# Paired changes in an antibody Fv against NrdH-redoxin

## The starting design

The starting design is an antibody Fv modelled against NrdH-redoxin, with both chains touching the target. All structures and outcomes here are computed predictions and may not reflect real binding.

Target: MATKIIVYTKNNCPNCMRAKMLLDSCPVEVEIVEKNIEESIEAYDECVNKYESNTAPTFRINGRTIMGFNEGEIMNVLGL

Starting design: VH: QITLKESGPTLVKPTQTLTLTCTVSGFSVSSYQVHWIRQPPGKALEWLGVIFGSGSTRYNAAFMSRLTITKDNSKNQVVLTMNNMDPVDTATYYCARSSLISGSLDYWGQGTLVTVSS VL: DIQMTQSPSSLSASVGDRVTITCKASQDITNYVAWYQQKPGKAPKLLIYDGSILATGVPDRFSGSGYGTDFTFTISSLQPEDIATYFCQQWLSFQFTFGQGTKLEIK

The two are predicted to dock like this:
Amino acid sequence: MATKIIVYTKNNCPNCMRAKMLLDSCPVEVEIVEKNIEESIEAYDECVNKYESNTAPTFRINGRTIMGFNEGEIMNVLGL
Amino acid sequence: QITLKESGPTLVKPTQTLTLTCTVSGFSVSSYQVHWIRQPPGKALEWLGVIFGSGSTRYNAAFMSRLTITKDNSKNQVVLTMNNMDPVDTATYYCARSSLISGSLDYWGQGTLVTVSS
Amino acid sequence: DIQMTQSPSSLSASVGDRVTITCKASQDITNYVAWYQQKPGKAPKLLIYDGSILATGVPDRFSGSGYGTDFTFTISSLQPEDIATYFCQQWLSFQFTFGQGTKLEIK
């Protein structure tokens, strides 16, 4: 039922804060897993190498990777 | 010490294929994204494409029909191939690395001028 | 594609002056903008990333600001070694585009 969302974040990241606020206010049920790429080598490797991103935040939602805070794309993937 | 260096021919005739090699040191191309960018004399920089640590690529749509980027992880080299060169393709060609935590390009090669003329 | 429109195309200023260069994005790119310095005959050098964060080793007289579509790059007190071309770059969704550049000269 809850959509699982992985959010890759970094330190001192205003868009990461905006992303968390957006997802916290989301009208669909979501489960958020935050992974800080500066605090975890595994998170960095997942974000940069596995999912081929160079932007924070990066989202994994329903098998898709969304690079950067793109509110329209995030809402679209969530069916909103 | 992180370095990138472009090598290859400096003169190419129209219709020929350009092949440039970016040799890197101080980081692994299996872990970092490497980009190709060019700058025609006196003009703006143009992004050509990127190769990811995985080997996947993305290209600028304007160039994708004649552009291929490949790499050799064991040699720490990234190769640009550009078909059907034209005098308008005369430019300094750079390879560059994406920043660790942003899409900005934090290390650049010195560039190599490629002239396309008869 | 996202266009980056940079202004002015050139400017001339005196040592100690405050210099301001702007870029306008054709759509909202949040803060996904970087600023580069390119000295004649040299490769570009990253100065500012994520709109406002100084790259390592860059003097604090350089700064960047802006969010959305309008971005500003500032040199607070121009130095002789700052003669260069400066340009912005955006990377939203791997649609990398560069501003046309601003050639900075010292009087």
């Amino acid at each position: 039922m809850a959509t699982k969302i992985i959010v890759y974040t970094k330190n001192n990241c205003p868009n990461c804060m905006r992303a968390k606020m957006l997802l916290d206010s989301c009208p669909v049920e979501v489960e958020i897993v935050e992974k800080n790429i500066e605090e975890s080598i595994e998170a960095y490797d997942e974000c940069v190498n596995k999912y081929e991103s160079n932007t924070a935040p990066t989202f994994r939602i329903n098998g898709r990777t969304i690079m950067g805070f793109n509110e329209g794309e995030i809402m679209n993937v969530l069916g909103l | 010490q992180i370095t990138l260096k472009e090598s290859g021919p400096t003169l190419v005739k129209p219709t020929q294929t350009l092949t440039l090699t970016c040799t890197v040191s101080g980081f692994s191309v299996s872990s970092y994204q490497v980009h190709w960018i060019r700058q025609p004399p006196g003009k703006a920089l143009e992004w050509l494409g990127v190769i990811f640590g995985s080997g996947s690529t993305r290209y600028n749509a304007a160039f994708m029909s004649r552009l291929t980027i490949t790499k050799d992880n064991s040699k720490n080299q990234v190769v640009l191939t550009m078909n059907n060169m034209d005098p308008v393709d005369t430019a300094t060609y750079y390879c560059a690395r994406s920043s660790l935590i942003s899409g900005s390009l934090d290390y650049w090669g010195q560039g190599t001028l490629v002239t396309v003329s008869s | 594609d996202i266009q980056m429109t940079q202004s002015p195309s050139s400017l001339s200023a005196s040592v100690g002056d405050r210099v301001t260069i702007t870029c306008k994005a054709s759509q909202d790119i949040t803060n996904y903008v970087a600023w580069y310095q390119q000295k004649p005959g040299k490769a570009p050098k990253l100065l500012i990333y994520d709109g406002s964060i100084l790259a390592t080793g860059v003097p604090d007289r350089f700064s960047g600001s802006g969010y959305g579509t309008d971005f500003t790059f500032t040199i607070s007190s121009l130095q002789p070694e700052d003669i260069a071309t400066y340009f912005c770059q955006q990377w939203l969704s791997f649609q990398f585009t560069f501003g046309q550049g601003t050639k900075l000269e010292i009087k």

The prefixes H: and L: mark the binder's heavy and light chains, and unprefixed residues belong to the target. Numbering is sequential along each chain.

In CDR-H2, H:Phe52, H:Ser54 and H:Ser56 gather around Glu52, while H:Gln33 of CDR-H1 hydrogen-bonds to the Ser53 backbone. CDR-H3 places H:Leu100 against Tyr44 on a target helix, and H:Ile101 against Lys10 and Ile37. L:Thr30, L:Asn31, L:Tyr32 and the framework residue L:Tyr67 hydrogen-bond to Asn15. L:Asp50 forms a salt bridge with Lys10, and L:Phe94 of CDR-L3 covers Asn54 and Met67.

Each mutant is made from, and compared with, the best design so far, called the reference.

## H:Phe52Arg/H:Ser102Gly

With H:Phe52Arg/H:Ser102Gly, predicted engagement with the target holds roughly steady, and the reference stays. The arginine trades ring packing on Glu52 for hydrogen bonds to the Val48 and Ser53 backbones, while the glycine gains a backbone bond with Asn54. Losses elsewhere, including the L:Asp50 salt bridge, may offset these gains.

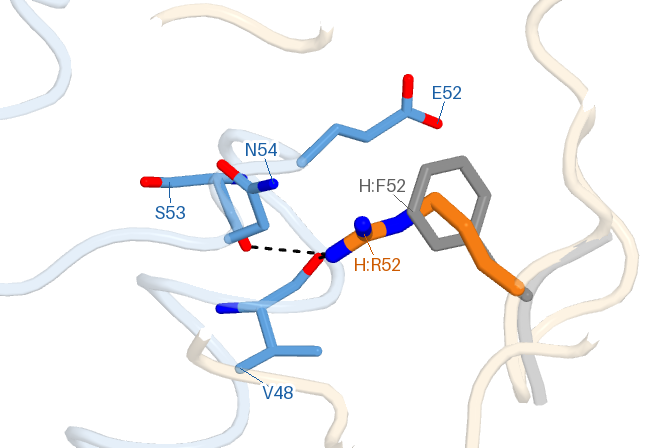
H:Phe52Arg, with the old binder laid onto the new pose, shows the old side chain in gray, the new in orange, and target residues Val48, Glu52, Ser53 and Asn54 in blue. Dashes in these pictures mark polar contacts in a single prediction; the discussion ignores those that don't recur across predictions.

## H:Phe52Leu/L:Tyr32Phe

Set against the reference, H:Phe52Leu/L:Tyr32Phe is far inferior in predicted binding. The mutant has no reliable pose. L:Tyr32 had hydrogen-bonded to Asn15 and the Ala56 and Phe69 backbones, so removing its hydroxyl may hurt, as may removing the ring beside Glu52.

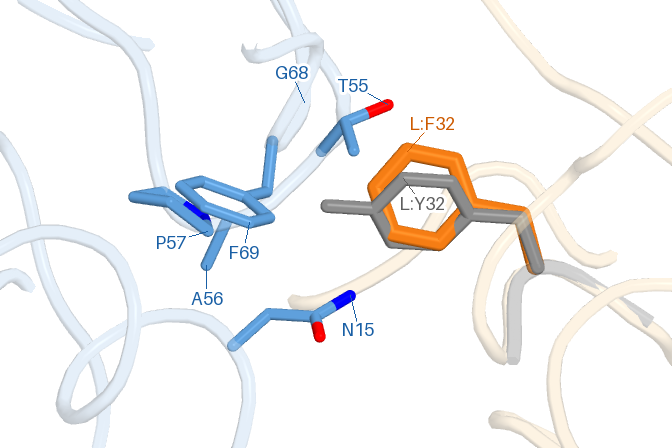
L:Tyr32Phe is laid onto the earlier pose beside Asn15, Ala56 and Phe69.

## H:Arg58Trp/H:Leu100Met

H:Arg58Trp/H:Leu100Met is expected to render the binder much less potent. A bulky ring replaces an arginine that only grazed Met67, and flexible methionine replaces the leucine on Tyr44. The new placement is uncertain, leaving the loss unexplained.

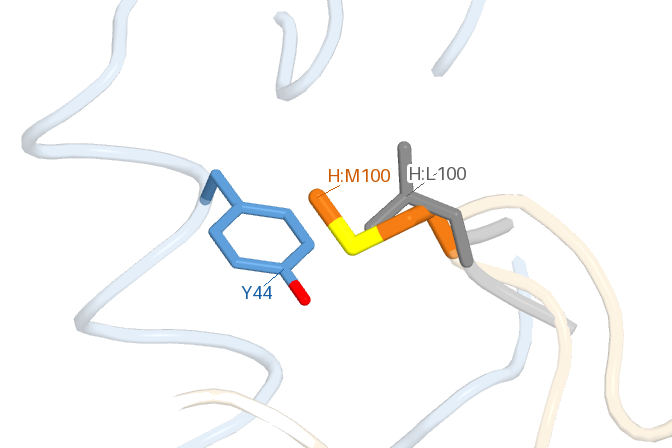
H:Leu100Met appears beside Tyr44.

## H:Leu100Tyr/H:Ser102Asp

Modelled engagement likely remains steady with H:Leu100Tyr/H:Ser102Asp, and neither change is kept. The tyrosine extends packing from Tyr44 to Ile37 and Glu38. Where serine only brushed Asn54, aspartate makes a backbone bond with it and pairs with positively charged Lys10. L:Trp91 loses its hydrogen bond to Thr55, however, and the added contacts bring no net benefit.

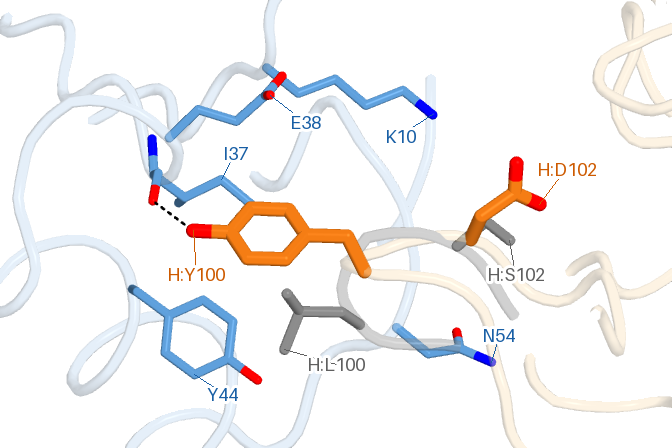
H:Leu100Tyr/H:Ser102Asp appears with Lys10, Ile37, Glu38, Tyr44 and Asn54.

## H:Gln33Glu/H:Ser56Arg

Compared with the reference, H:Gln33Glu/H:Ser56Arg has far poorer computed binding. Both original residues made hydrogen bonds, to the Ser53 backbone and Glu52 respectively. No dependable pose emerges, but glutamate may be unwelcome near acidic Glu52, and arginine may be too long for the serine's place.

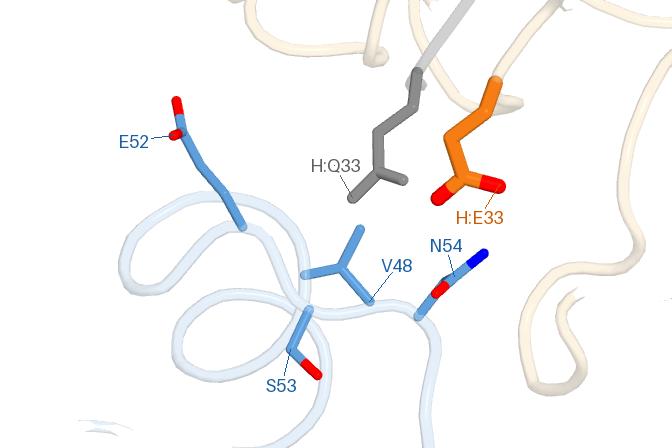
H:Gln33Glu is shown with Val48, Glu52, Ser53 and Asn54.

## H:Leu100Lys/L:Phe94Arg

H:Leu100Lys/L:Phe94Arg makes the binder less potent in the prediction. Charged side chains replace hydrophobic ones that lay against Tyr44 and against Asn54 and Met67. Without a trustworthy pose, neither change can be singled out.

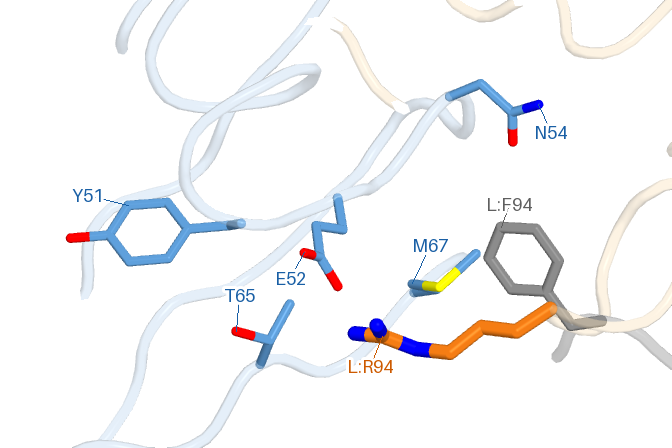
L:Phe94Arg is shown with Tyr51, Glu52, Asn54 and Met67.

## H:Arg58Trp/L:Tyr32Gln

With H:Arg58Trp/L:Tyr32Gln, predicted engagement fades sharply. Glutamine can hydrogen-bond but lacks the ring that rested on Thr55 and Gly68. The pose is unresolved, and H:Arg58Trp, again part of a large loss, could equally be responsible.

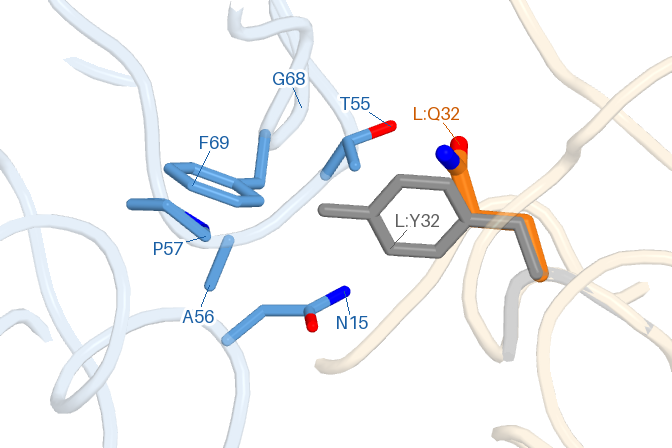
L:Tyr32Gln is laid onto the earlier pose near Asn15, Thr55 and Gly68.

## H:Arg58Gly/L:Phe94Ser

Against the reference, H:Arg58Gly/L:Phe94Ser shows greatly inferior modelled binding. Both changes shrink side chains near Met67, plausibly uncovering it and Asn54, although the mutant cannot be placed with confidence.

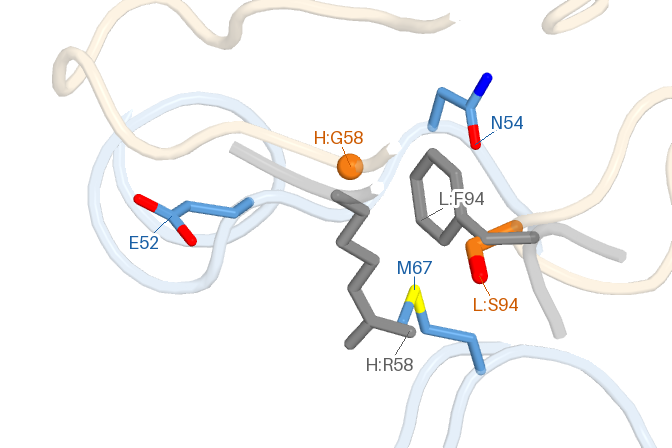
H:Arg58Gly/L:Phe94Ser appears with Glu52, Asn54 and Met67.

## H:Phe52Tyr/H:Ser98Gln

H:Phe52Tyr/H:Ser98Gln is predicted to leave the binder far less potent. The ring on Glu52 gains a hydroxyl, and a serine that skimmed Asn54 becomes a longer residue. Crowding in CDR-H3 is possible, but no reliable structure confirms it.

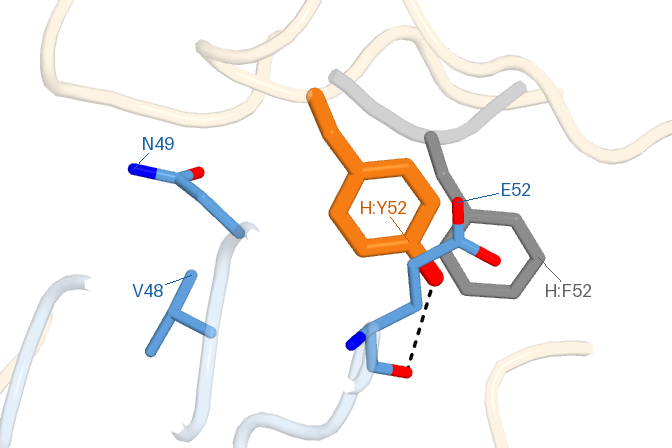
H:Phe52Tyr is drawn with Val48, Asn49 and Glu52.

## H:Ser54Thr/H:Leu100Arg

With H:Ser54Thr/H:Leu100Arg, predicted engagement intensifies, and this mutant becomes the reference. Threonine rests against Asn49 in place of the serine's bond to Glu52. Arginine preserves the packing on Tyr44 and adds a hydrogen bond to the Ile37 backbone, while L:Trp91 loses its bond to Thr55. A long aliphatic stem ending in hydrogen-bond donors may suit this meeting of helix and loop, though the threonine could share the credit.

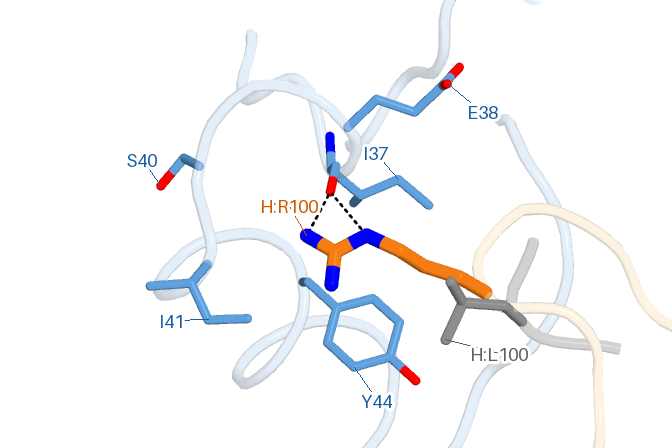
H:Leu100Arg is drawn with Ile37, Glu38, Ile41 and Tyr44.

## H:Arg58Pro/H:Gly103Tyr

Set against the new reference, H:Arg58Pro/H:Gly103Tyr is far inferior in computed binding. H:Arg58 had only grazed Glu52, whereas H:Gly103 bonded backbone to backbone with Asn54. Tyrosine may obstruct that close approach and proline may distort CDR-H2, but the resulting pose is uncertain.

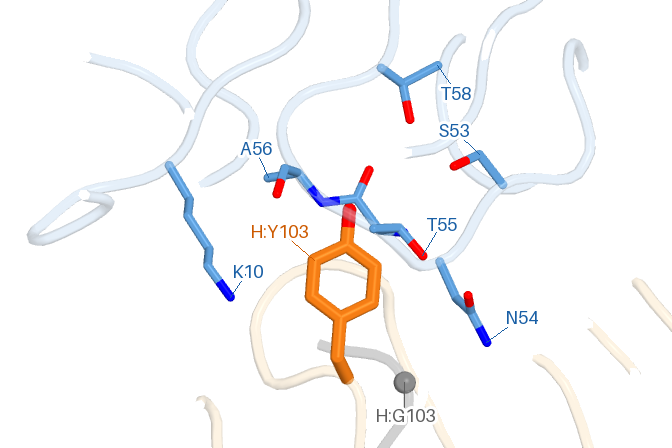
H:Gly103Tyr is laid onto the earlier pose near Lys10, Ser53, Asn54 and Thr55.

## H:Ser31Ile/L:Phe96Tyr

H:Ser31Ile/L:Phe96Tyr is expected to render the binder more potent, and both changes join the reference. Isoleucine retains the backbone bond to Asn49 and adds hydrophobic contact with Ile41 and Tyr44. Tyrosine turns a glancing contact with Asn54 into a hydrogen bond. Elsewhere, H:Arg58 forms a salt bridge with Glu52, and H:Arg100 reaches Ile41 and the Glu38 backbone. The gain may come from extending existing contacts at either site.

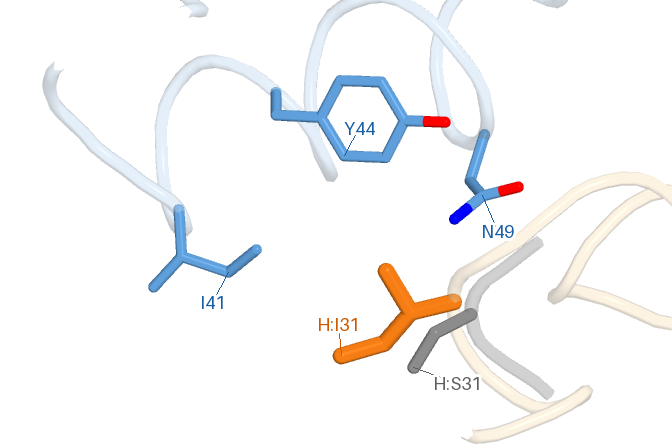
H:Ser31Ile appears with Ile41, Tyr44 and Asn49.

## H:Gln33Glu/L:Phe94Asn

Modelled engagement falls steeply with H:Gln33Glu/L:Phe94Asn. Glutamate bonds to Asn54 instead of the Ser53 backbone. Phenylalanine had covered Glu52, Ser53, Asn54 and Met67, whereas the smaller asparagine scarcely reaches Glu52 and Met67. Lost packing and added negative charge are both plausible causes.

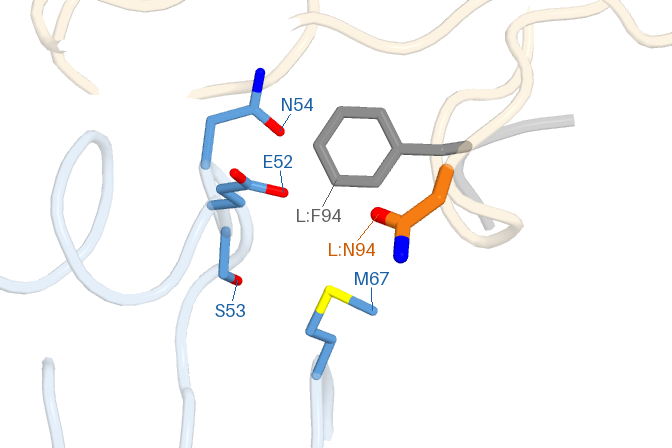
L:Phe94Asn appears with Glu52, Ser53, Asn54 and Met67.

## H:Gly53Leu/H:Arg58His

Relative to the reference, H:Gly53Leu/H:Arg58His has much weaker predicted binding. Leucine lies against Val48 and Asn49 but lacks the glycine's backbone bond to Asn49, and histidine gives up the Glu52 salt bridge. H:Ile31 and H:Tyr32 also leave Tyr44, and H:Ile31 loses its bond to Asn49, suggesting that the added bulk displaces CDR-H1. New packing by H:Ile101 evidently does not compensate.

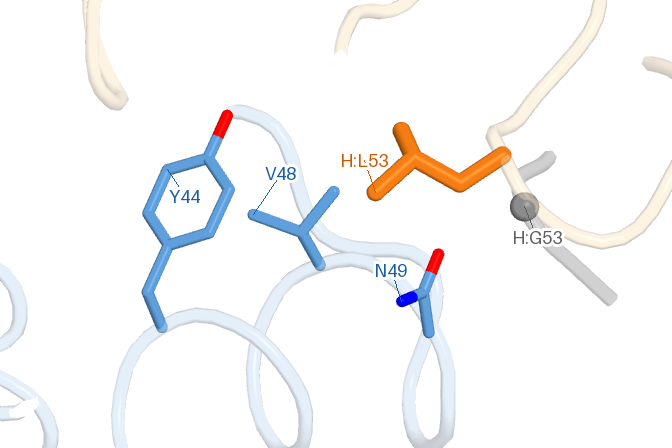
H:Gly53Leu is shown with Tyr44, Val48 and Asn49.

## L:Tyr32His/L:Leu92Tyr

L:Tyr32His/L:Leu92Tyr leaves computed potency about the same, and the reference stays. Histidine touches Thr55 but drops the bonds to Asn15 and Ala56, and L:Thr30 and L:Asn31 also release Asn15. L:Tyr92 finds no steady contact where leucine brushed Met67. The contacts do not explain why these losses are tolerated.

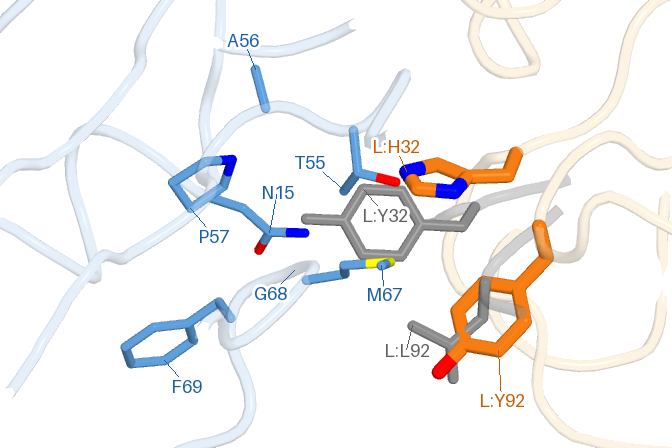
L:Tyr32His/L:Leu92Tyr is shown with Asn15, Thr55, Ala56 and Met67.

## H:Phe52Val/H:Ile101Leu

With H:Phe52Val/H:Ile101Leu, engagement is predicted to fade. Leucine reproduces the isoleucine's contacts with Lys10 and Glu38, but valine leaves Glu52 and only skims Val48 and Asn49. The missing ring is the likelier cause, although L:Trp91 also exchanges packing on Thr55 for a bond to Asn54.

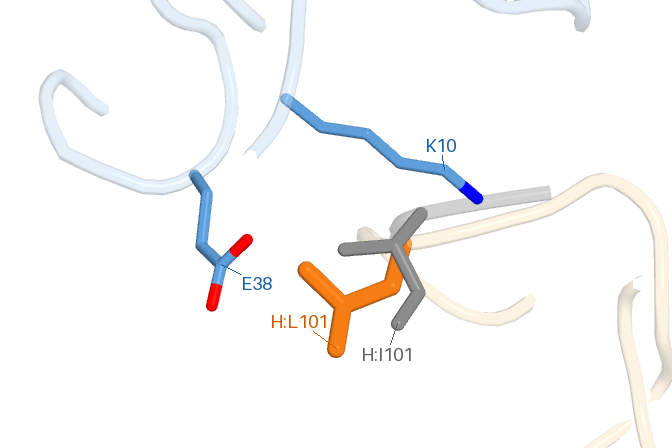
H:Ile101Leu is drawn with Lys10 and Glu38.

## H:Tyr32Phe/L:Tyr32Gly

Compared with the reference, H:Tyr32Phe/L:Tyr32Gly is inferior in modelled binding. H:Phe32 keeps Tyr44 and adds Ile41, whereas L:Gly32 loses the tyrosine's hold on Asn15, Ala56 and Gly68. L:Thr30 also releases Asn15, and L:Tyr67 leaves Arg18, so the light-chain change probably matters more.

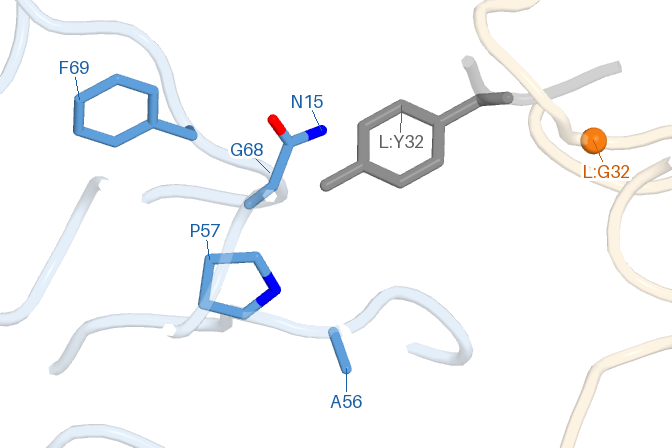
L:Tyr32Gly is drawn with Asn15, Ala56 and Gly68.

## H:Phe52Tyr/L:Phe94Arg

H:Phe52Tyr/L:Phe94Arg is predicted to render the binder more potent, and it becomes the reference. Tyrosine keeps a ring on Glu52. Arginine gives up packing on Ser53 and Asn54, but still lies along Glu52 and Met67 and adds hydrogen bonds to the Tyr51 and Glu52 backbones, which may explain the gain. Each change appeared earlier in a mutant with weaker predicted binding, so the accompanying change or the surrounding interface seems to matter.

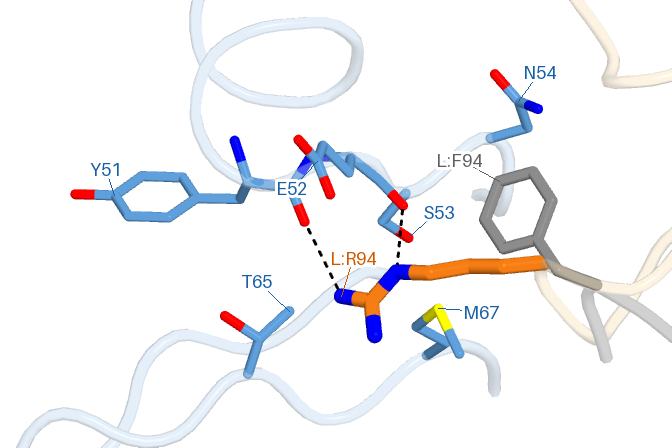
L:Phe94Arg appears with Tyr51, Glu52, Ser53, Asn54 and Met67.

## The final design and what the target favors

The best design carries H:Ser31Ile/H:Phe52Tyr/H:Ser54Thr/H:Leu100Arg/L:Phe94Arg/L:Phe96Tyr. Its predicted binding is far better than that of the start, and its interface is modelled with confidence.

Final design: VH: QITLKESGPTLVKPTQTLTLTCTVSGFSVSIYQVHWIRQPPGKALEWLGVIYGTGSTRYNAAFMSRLTITKDNSKNQVVLTMNNMDPVDTATYYCARSSRISGSLDYWGQGTLVTVSS VL: DIQMTQSPSSLSASVGDRVTITCKASQDITNYVAWYQQKPGKAPKLLIYDGSILATGVPDRFSGSGYGTDFTFTISSLQPEDIATYFCQQWLSRQYTFGQGTKLEIK

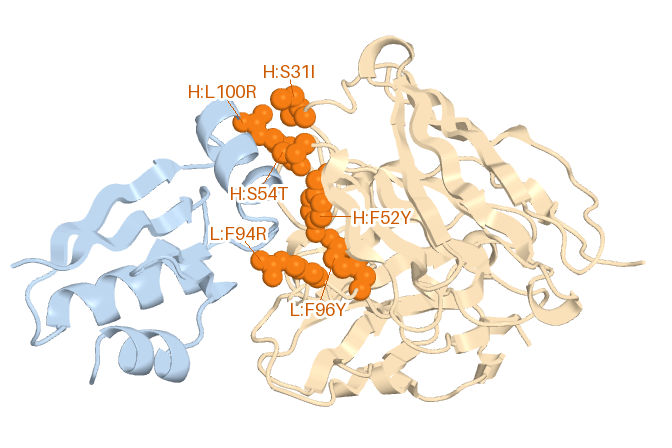
The final complex shows the target in pale blue and the binder in pale orange, with side chains that differ from the start as orange spheres.

Because all changes came in pairs, preferences at single positions are inferences. Along the helix bearing Ile41, Tyr44 and Asn49, the predictions favor hydrophobic H:Ile31, an aromatic ring at H:32, and compact H:Gly53 and H:Thr54. H:Arg100 both packs on this helix and donates hydrogen bonds to the neighbouring loop. The lysine mutant fares worse, so positive charge alone may not suffice.

Around Glu52, Asn54 and Met67, they favor an aromatic ring at H:52, a salt bridge from H:Arg58, and neutral hydrogen-bonding side chains at H:33, H:56 and L:96. L:94 is best filled by a large residue that packs, with arginine also reaching the target backbone. L:Asp50 and the H:Ile101 backbone hold Lys10. Near Asn15, L:32 appears to want a polar ring, tyrosine or possibly histidine.

The predictions argue against replacing H:Arg58, placing an acid at H:33, or adding bulk at H:Gly53 or H:Gly103. They also disfavor smaller aliphatic residues at H:52 and small polar ones at L:94.